# Nanobody design review: bacterial S23 ribosomal protein

The target was a bacterial protein annotated as S23 ribosomal protein, or possibly one domain of it. Its largely helical site brought together residues from both ends of the chain. All structures and binding outcomes here were computed, not measured.

Target sequence: MKSHKDLIVYQRAMTYVKSVYDCSSTFPDSEKFGLMNQLRRAAVSIPSNIAEGAARQTKKEFVQFLYIALGSLSEVETQLELAKLLGYLKDNIILIDENSQIRRMLLKLIESLRNG

Starting nanobody: EVQLVESGGGVVQPGGSLRLSCAASGFTLSDNVMYWYRQAAGIERELIAAIFDEEVTFYVDSVKGRFTISRDNSENTMYLQMNSLRAEDTGLYYCAREKNSKYAGSMSPEAVDSWGQGTLVTVSS

Modelled complex:
């Protein structure tokens, strides 16, 4: 692996951040520093932690950062559910489905690092 | 011994379809991230599709919507269904297993530890 950019999950996470920014752009102005800001921070954290973990010296350190990315993925899922509950999003199915696919990819990567 | 054997290549007209098969032996295909790569004349092998499990797949933009990767775990066989074929799809198609799962889901061919011999797909009128 030449860099974190070679990881399929990193590329998917980067696209996912764009999708989260796009969907949150229609949130009310009252949420600009509330749910919108929190959601975007959590989304950005996903690929950021994949990248940081990949730059670390050991597989164990990489796994630690991948678990942080998993935590951020769960935070985004929760915040997208809140956005739907509050009426800021009409539908979040595509974003929740992509969240699940990224989660499975992260878990597979963690498993491979622990067994390899 | 790990072996991957591709089949199903051939000559097809633009707009046509082909289904490639990759029979795996010496390991359990479903325990691995598996790939389809292709190599056109004069260029390096390029990743075109990956399967992590039956519900989690990846495609490069040039084949998305036209190609489908799948597997049959009971036959230890992976497939690539190719529809709406174009001249630029011409090349050798390889199935590939990721190296020891160290970099599960890598786009780099250096992460591959096992290649098939390839099956030739020619799209021409």
């Amino acid at each position: 692996m030449k860099s974190h950019k070679d990881l399929i999950v990193y590329q998917r996470a980067m696209t996912y951040v764009k999708s989260v920014y796009d969907c949150s752009s229609t949130f009310p102005d009252s949420e600009k520093f509330g749910l919108m800001n929190q959601l975007r921070r959590a989304a950005v954290s996903i690929p950021s932690n994949i990248a940081e973990g990949a730059a670390r010296q050991t597989k164990k350190e990489f796994v630690q950062f991948l678990y942080i990315a998993l935590g951020s993925l769960s935070e985004v899922e929760t915040q997208l559910e809140l956005a739907k509950l509050l009426g800021y999003l009409k539908d979040n199915i595509i974003l929740i489905d992509e969240n699940s696919q990224i989660r499975r990819m992260l878990l597979k990567l963690i498993e491979s690092l622990r067994n390899g | 011994e790990v072996q991957l054997v591709e089949s199903g290549g051939g000559v097809v007209q633009p707009g046509g379809s082909l289904r490639l098969s990759c029979a795996a032996s010496g390991f359990t295909l479903s325990d691995n991230v598996m790939y389809w790569y292709r190599q056109a004349a004069g260029i390096e092998r390029e990743l075109i599709a990956a399967i992590f499990d039956e519900e989690v797949t990846f495609y490069v933009d040039s084949v998305k919507g036209r190609f489908t990767i799948s597997r049959d775990n009971s036959e230890n066989t992976m497939y690539l269904q190719m529809n709406s074929l174009r001249a630029e799809d011409t090349g050798l198609y390889y199935c590939a297993r990721e190296k020891n799962s160290k970099y599960a889901g890598s786009m780099s061919p250096e992460a591959v530890d096992s290649w098939g011999q390839g099956t030739l797909v020619t799209v021409s009128s």

Numbering is sequential along each chain, with no antibody scheme, and residues belong to the nanobody unless labelled as the target's. Each mutant was compared with the parent sequence, the best design up to that point.

## The CDR2 and CDR3 contact surface

The first replacement was Ala104 to Pro, in CDR3, where alanine rested against target Lys108 and Leu109. When it was introduced, predicted binding was essentially unchanged. Proline touched target Leu109 and Ser112, while CDR1 lost its contacts with target Lys108. Gains and losses may have cancelled.

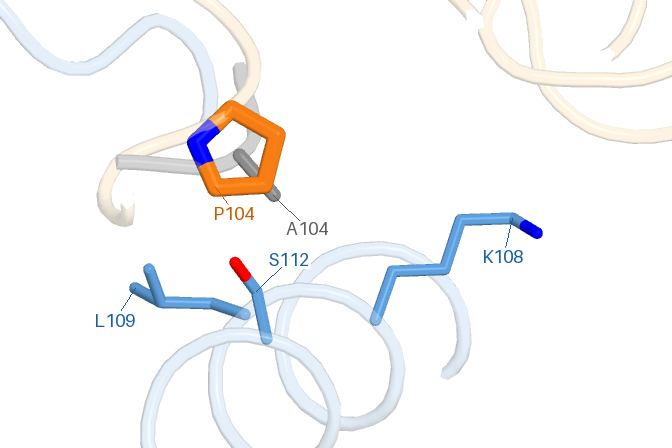
Ala104 to Pro beside target Lys108, Leu109 and Ser112, with the old side chain gray, the new one orange and target residues blue. The close-ups each come from a single predicted structure, whose polar contacts are dashed; the text follows the consensus of the predictions, so the two can differ.

Phe58 to Arg in CDR2 was paired with Ser106 to Asn in CDR3. Phenylalanine had packed against target Ile8, and serine had grazed target Asp6. All told, this mutant was predicted to bind far more weakly. No reliable pose emerged, so lost hydrophobic packing was only a possible explanation.

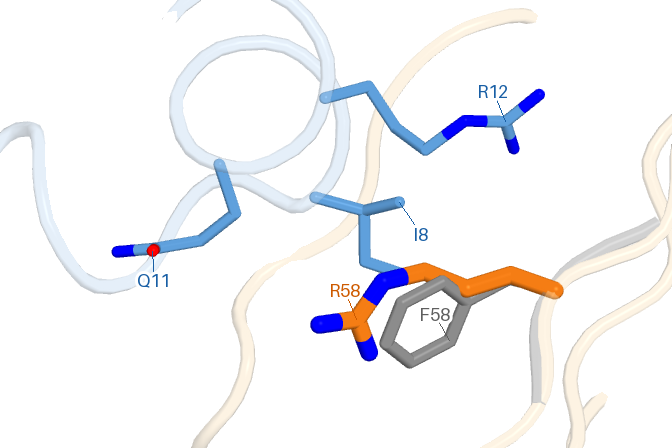
Phe58 to Arg, overlaid on the parent's pose, near target Ile8, Gln11 and Arg12.

Phe52 to His, with Ser106 to Ile, altered that serine again and a CDR2 ring lying against target Ile8 and Met105. The pair was likely a large setback. Histidine contacted target Met105 and Lys108 but not Ile8, and CDR1 let go of target Lys108. Those losses may have outweighed the new packing of Ile106 against target Met1 and Asp6.

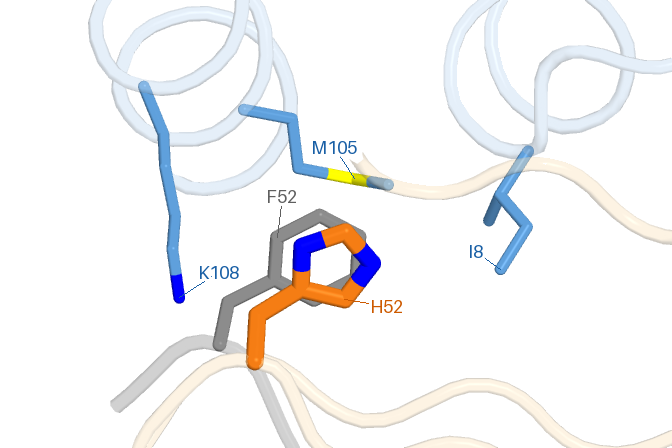
Phe52 to His beside target Ile8, Met105 and Lys108.

Thr57 to Val came with Met107 to Val. The original backbones hydrogen-bonded to target Arg12 and Asp6 respectively, and methionine lay against target Asp6, Ile8 and Gln11. With both replacements introduced, modelled binding stayed about the same. Both backbone bonds survived, and a new bond from Ser106 to target Asp6 perhaps offset the shorter reach of Val107.

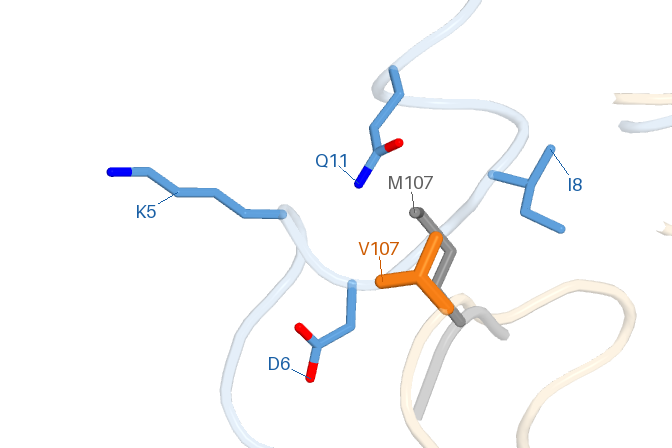
Met107 to Val beside target Lys5, Asp6, Ile8 and Gln11.

## The middle of CDR3

Gly105 to Tyr added a side chain where the loop made a backbone-to-backbone hydrogen bond with target Ile8. Overall, the mutant was predicted to bind more weakly. Tyrosine kept that bond and reached target Lys108, Leu109 and Ser112, but Asp31, Val33 and Ser101 lost contacts. Its bulk probably shifted the surrounding loops.

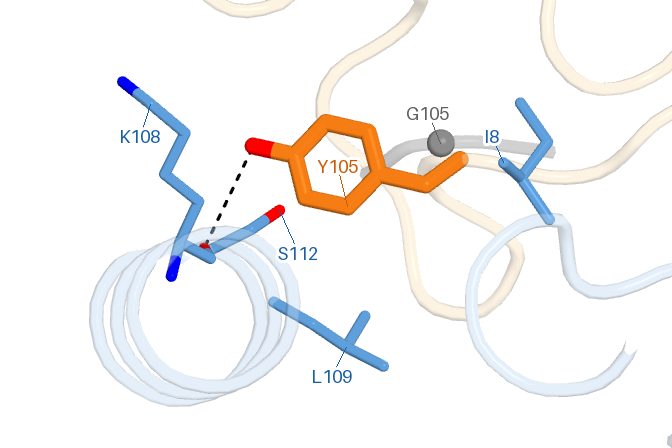
Gly105 to Tyr among target Ile8, Lys108, Leu109 and Ser112.

Gly105 to Leu was combined with Tyr103 to Phe, at a ring touching target Met1. This was likely a setback. Phe103 kept that contact and Leu105 met target Lys108 and Leu109, but Asp31 and Ser101 again lost their hydrogen bonds. The repetition suggested crowding at position 105, although the missing hydroxyl could also have mattered.

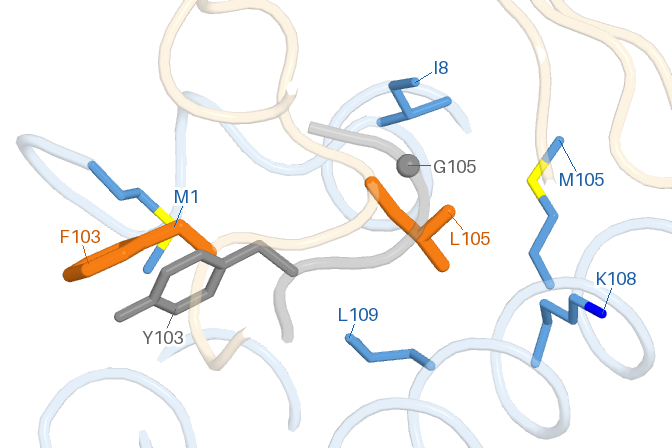
Gly105 to Leu and Tyr103 to Phe near target Met1, Ile8, Lys108 and Leu109.

## Contacts with the target's N-terminus and C-terminal helix

Phe52 to Tyr and Ser106 to Asp revisited the ring on target Ile8 and Met105 and the serine near target Asp6. When they were introduced, predicted binding improved, and both entered the parent sequence. Tyr52 kept the ring's contacts and added target Lys108. Asp106 packed against target Met1 and hydrogen-bonded to its backbone, despite the like charge of target Asp6 nearby. Either replacement could have supplied the gain.

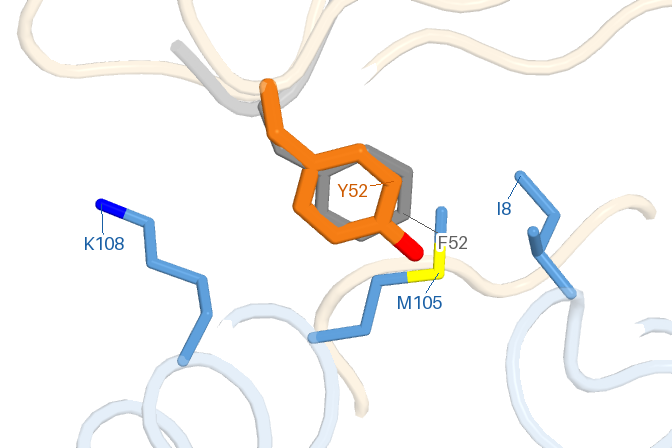
Phe52 to Tyr beside target Ile8, Met105 and Lys108.

Glu55 to Ile replaced a CDR2 residue that had a salt bridge to target Arg104 and a backbone hydrogen bond to target Gln101. All told, the mutant was predicted to bind more strongly, and it became the parent sequence. Isoleucine simply packed against target Gln101. The contacts did not readily explain the gain; perhaps the salt bridge had not repaid the cost of stripping water from glutamate.

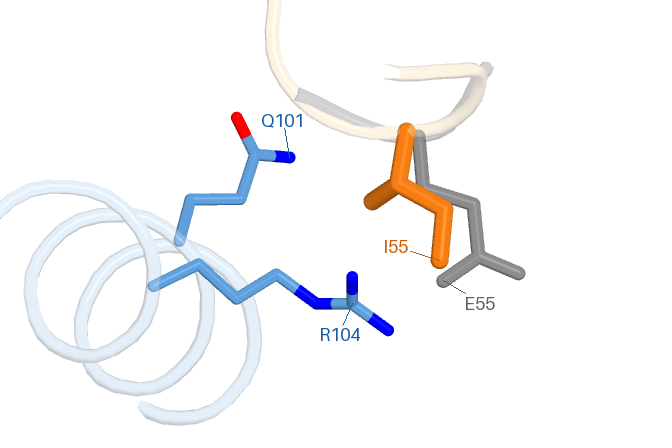
Glu55 to Ile beside target Gln101 and Arg104.

Glu54 to Asp, at a CDR2 position without steady target contact, accompanied Ala104 to Pro. Alanine now touched target Lys108 and bonded through its backbone to target Ser112. The combination was likely a major setback, and it could not be placed reliably on the target. Proline, tolerated earlier, may have disrupted that newer bond, but an effect of Asp54 could not be excluded.

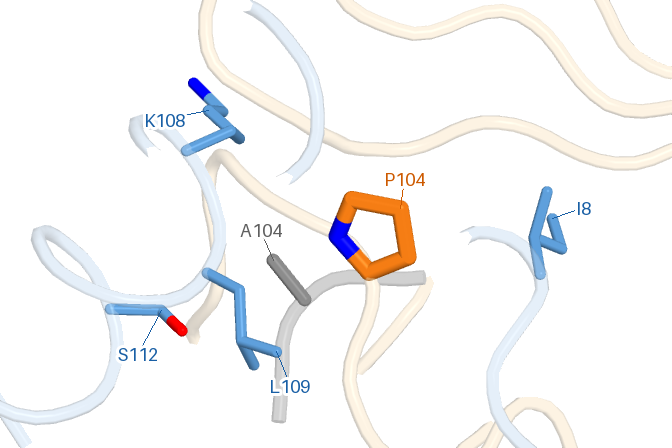
Ala104 to Pro, overlaid on the parent's pose, near target Ile8, Lys108, Leu109 and Ser112.

Tyr52 to Val and Ile55 to His changed the ring spanning target Ile8, Met105 and Lys108 and the side chain on target Gln101. When both were introduced, computed binding weakened. Valine retained only target Lys108, and histidine merely brushed target Gln101 and Arg104. Reduced packing at either position was a plausible cause.

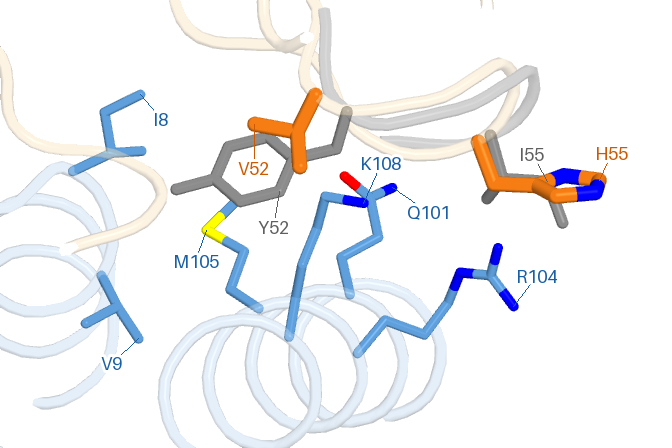
Tyr52 to Val and Ile55 to His near target Ile8, Gln101, Arg104, Met105 and Lys108.

Met107 to Arg put a charge where CDR3 lay against target Asp6, Ile8 and Gln11. Overall, this mutant was expected to bind far more weakly. Arginine preserved the local contacts and even hydrogen-bonded to target Gln11, but Ile55, Phe58 and Lys102 lost interactions. Since valine had been tolerated in an earlier pair, fitting a long, charged group beside target Ile8 may have unsettled the wider interface.

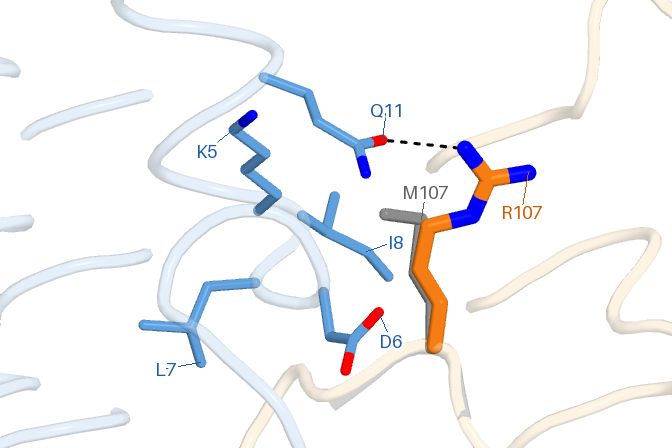
Met107 to Arg beside target Asp6, Ile8 and Gln11.

Val56 to Ile enlarged a CDR2 side chain nestled against target Gln101, Arg104 and Met105. It was likely a wash, and valine stayed. Isoleucine touched the same residues, so its extra carbon apparently added little.

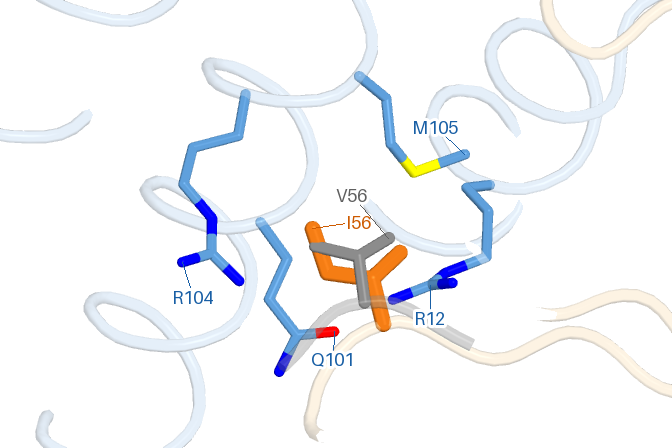
Val56 to Ile beside target Arg12, Gln101, Arg104 and Met105.

Ala104 to Pro, at the contact with target Lys108 and Ser112, returned alongside Ser108 to Arg, where CDR3 skimmed target Met1 and Asp6. With the pair introduced, predicted binding weakened. Arg108 packed against target Met1 and Lys2 and formed a salt bridge with target Asp6. Proline touched target Lys108, Leu109 and Ser112 but lacked alanine's backbone bond. Its inability to donate a hydrogen bond may have mattered, though neither replacement was tested alone on this parent.

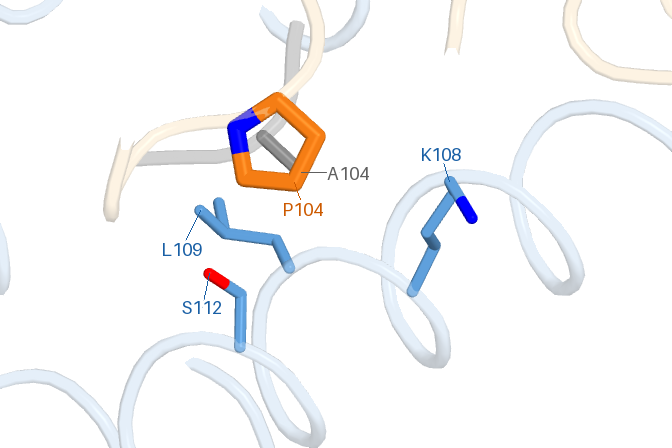
Ala104 to Pro beside target Lys108, Leu109 and Ser112.

Tyr52 to Glu and Val56 to Leu altered CDR2 residues that shared target Met105 as a contact. All told, the mutant was predicted to bind far more weakly. Glutamate scarcely reached target Met105 and Lys108 and left Ile8 altogether. Leucine lost target Arg104, and Val33 lost target Lys108. Removing the aromatic surface probably contributed, as a negative charge seemed a poor substitute even near lysine.

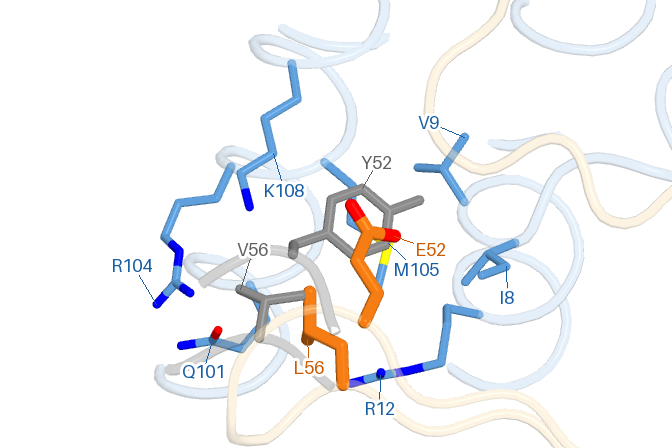
Val56 to Leu and Tyr52 to Glu near target Ile8, Gln101, Arg104, Met105 and Lys108.

## CDR1 and the edge of CDR3

Tyr35 to Asn in CDR1 was paired with Lys102 to Gln in CDR3. Tyrosine had grazed target Ile8, while lysine touched target Gly116 and bonded through its backbone to target Ser112. The pair was likely an improvement and was kept. Asn35 made no steady contact, whereas Gln102 formed backbone-to-backbone bonds with target Ser112 and Leu113, and Asn100 and Ser101 engaged target Asn115. CDR3 may have settled better against the helix end, though neither replacement could be credited alone.

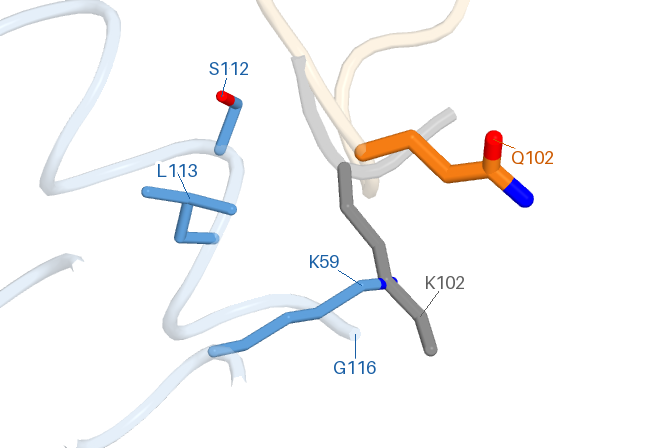
Lys102 to Gln near target Lys59, Ser112, Leu113 and Gly116.

## The whole interface

The best design carried Tyr35 to Asn, Phe52 to Tyr, Glu55 to Ile, Lys102 to Gln and Ser106 to Asp. It was predicted to bind far better than the starting nanobody, with a confidently modelled interface.

Final sequence: EVQLVESGGGVVQPGGSLRLSCAASGFTLSDNVMNWYRQAAGIERELIAAIYDEIVTFYVDSVKGRFTISRDNSENTMYLQMNSLRAEDTGLYYCAREKNSQYAGDMSPEAVDSWGQGTLVTVSS

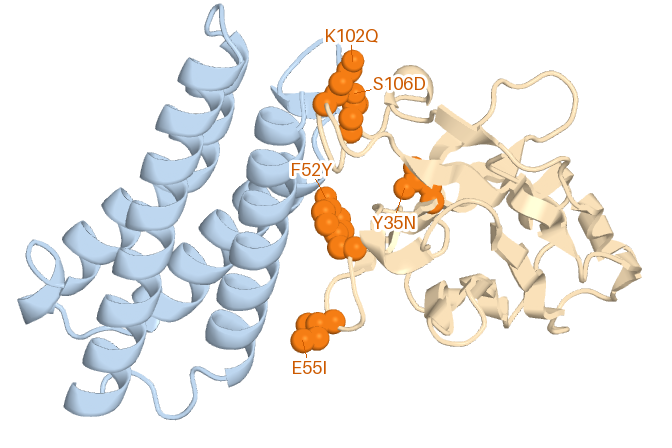
The final complex, with the target pale blue, the nanobody pale orange and side chains that differ from the start as orange spheres.

In CDR2, the predictions favored a large aromatic residue at position 52 across target Ile8, Met105 and Lys108, isoleucine at 55, and valine or isoleucine at 56. The best design also had Phe58 against target Ile8 and Asp53 paired with target Arg104.

In CDR3, they favored residues compatible with backbone hydrogen bonding: Gln102 and Ala104 around target Ser112, Gly105 at target Ile8, and a nonpolar residue at 107 along target Asp6. Asp106 added a bond to target Met1. Support for Asn35, Tyr52, Gln102 and Asp106 came only from paired replacements.

The predictions argued against bulk at 105 and arginine at 107. Less directly, they disfavored histidine, valine or glutamate at 52, arginine at 58, and proline at 104 once that backbone bonded to target Ser112. Extra local contacts, salt bridges included, were no guarantee of better predicted binding.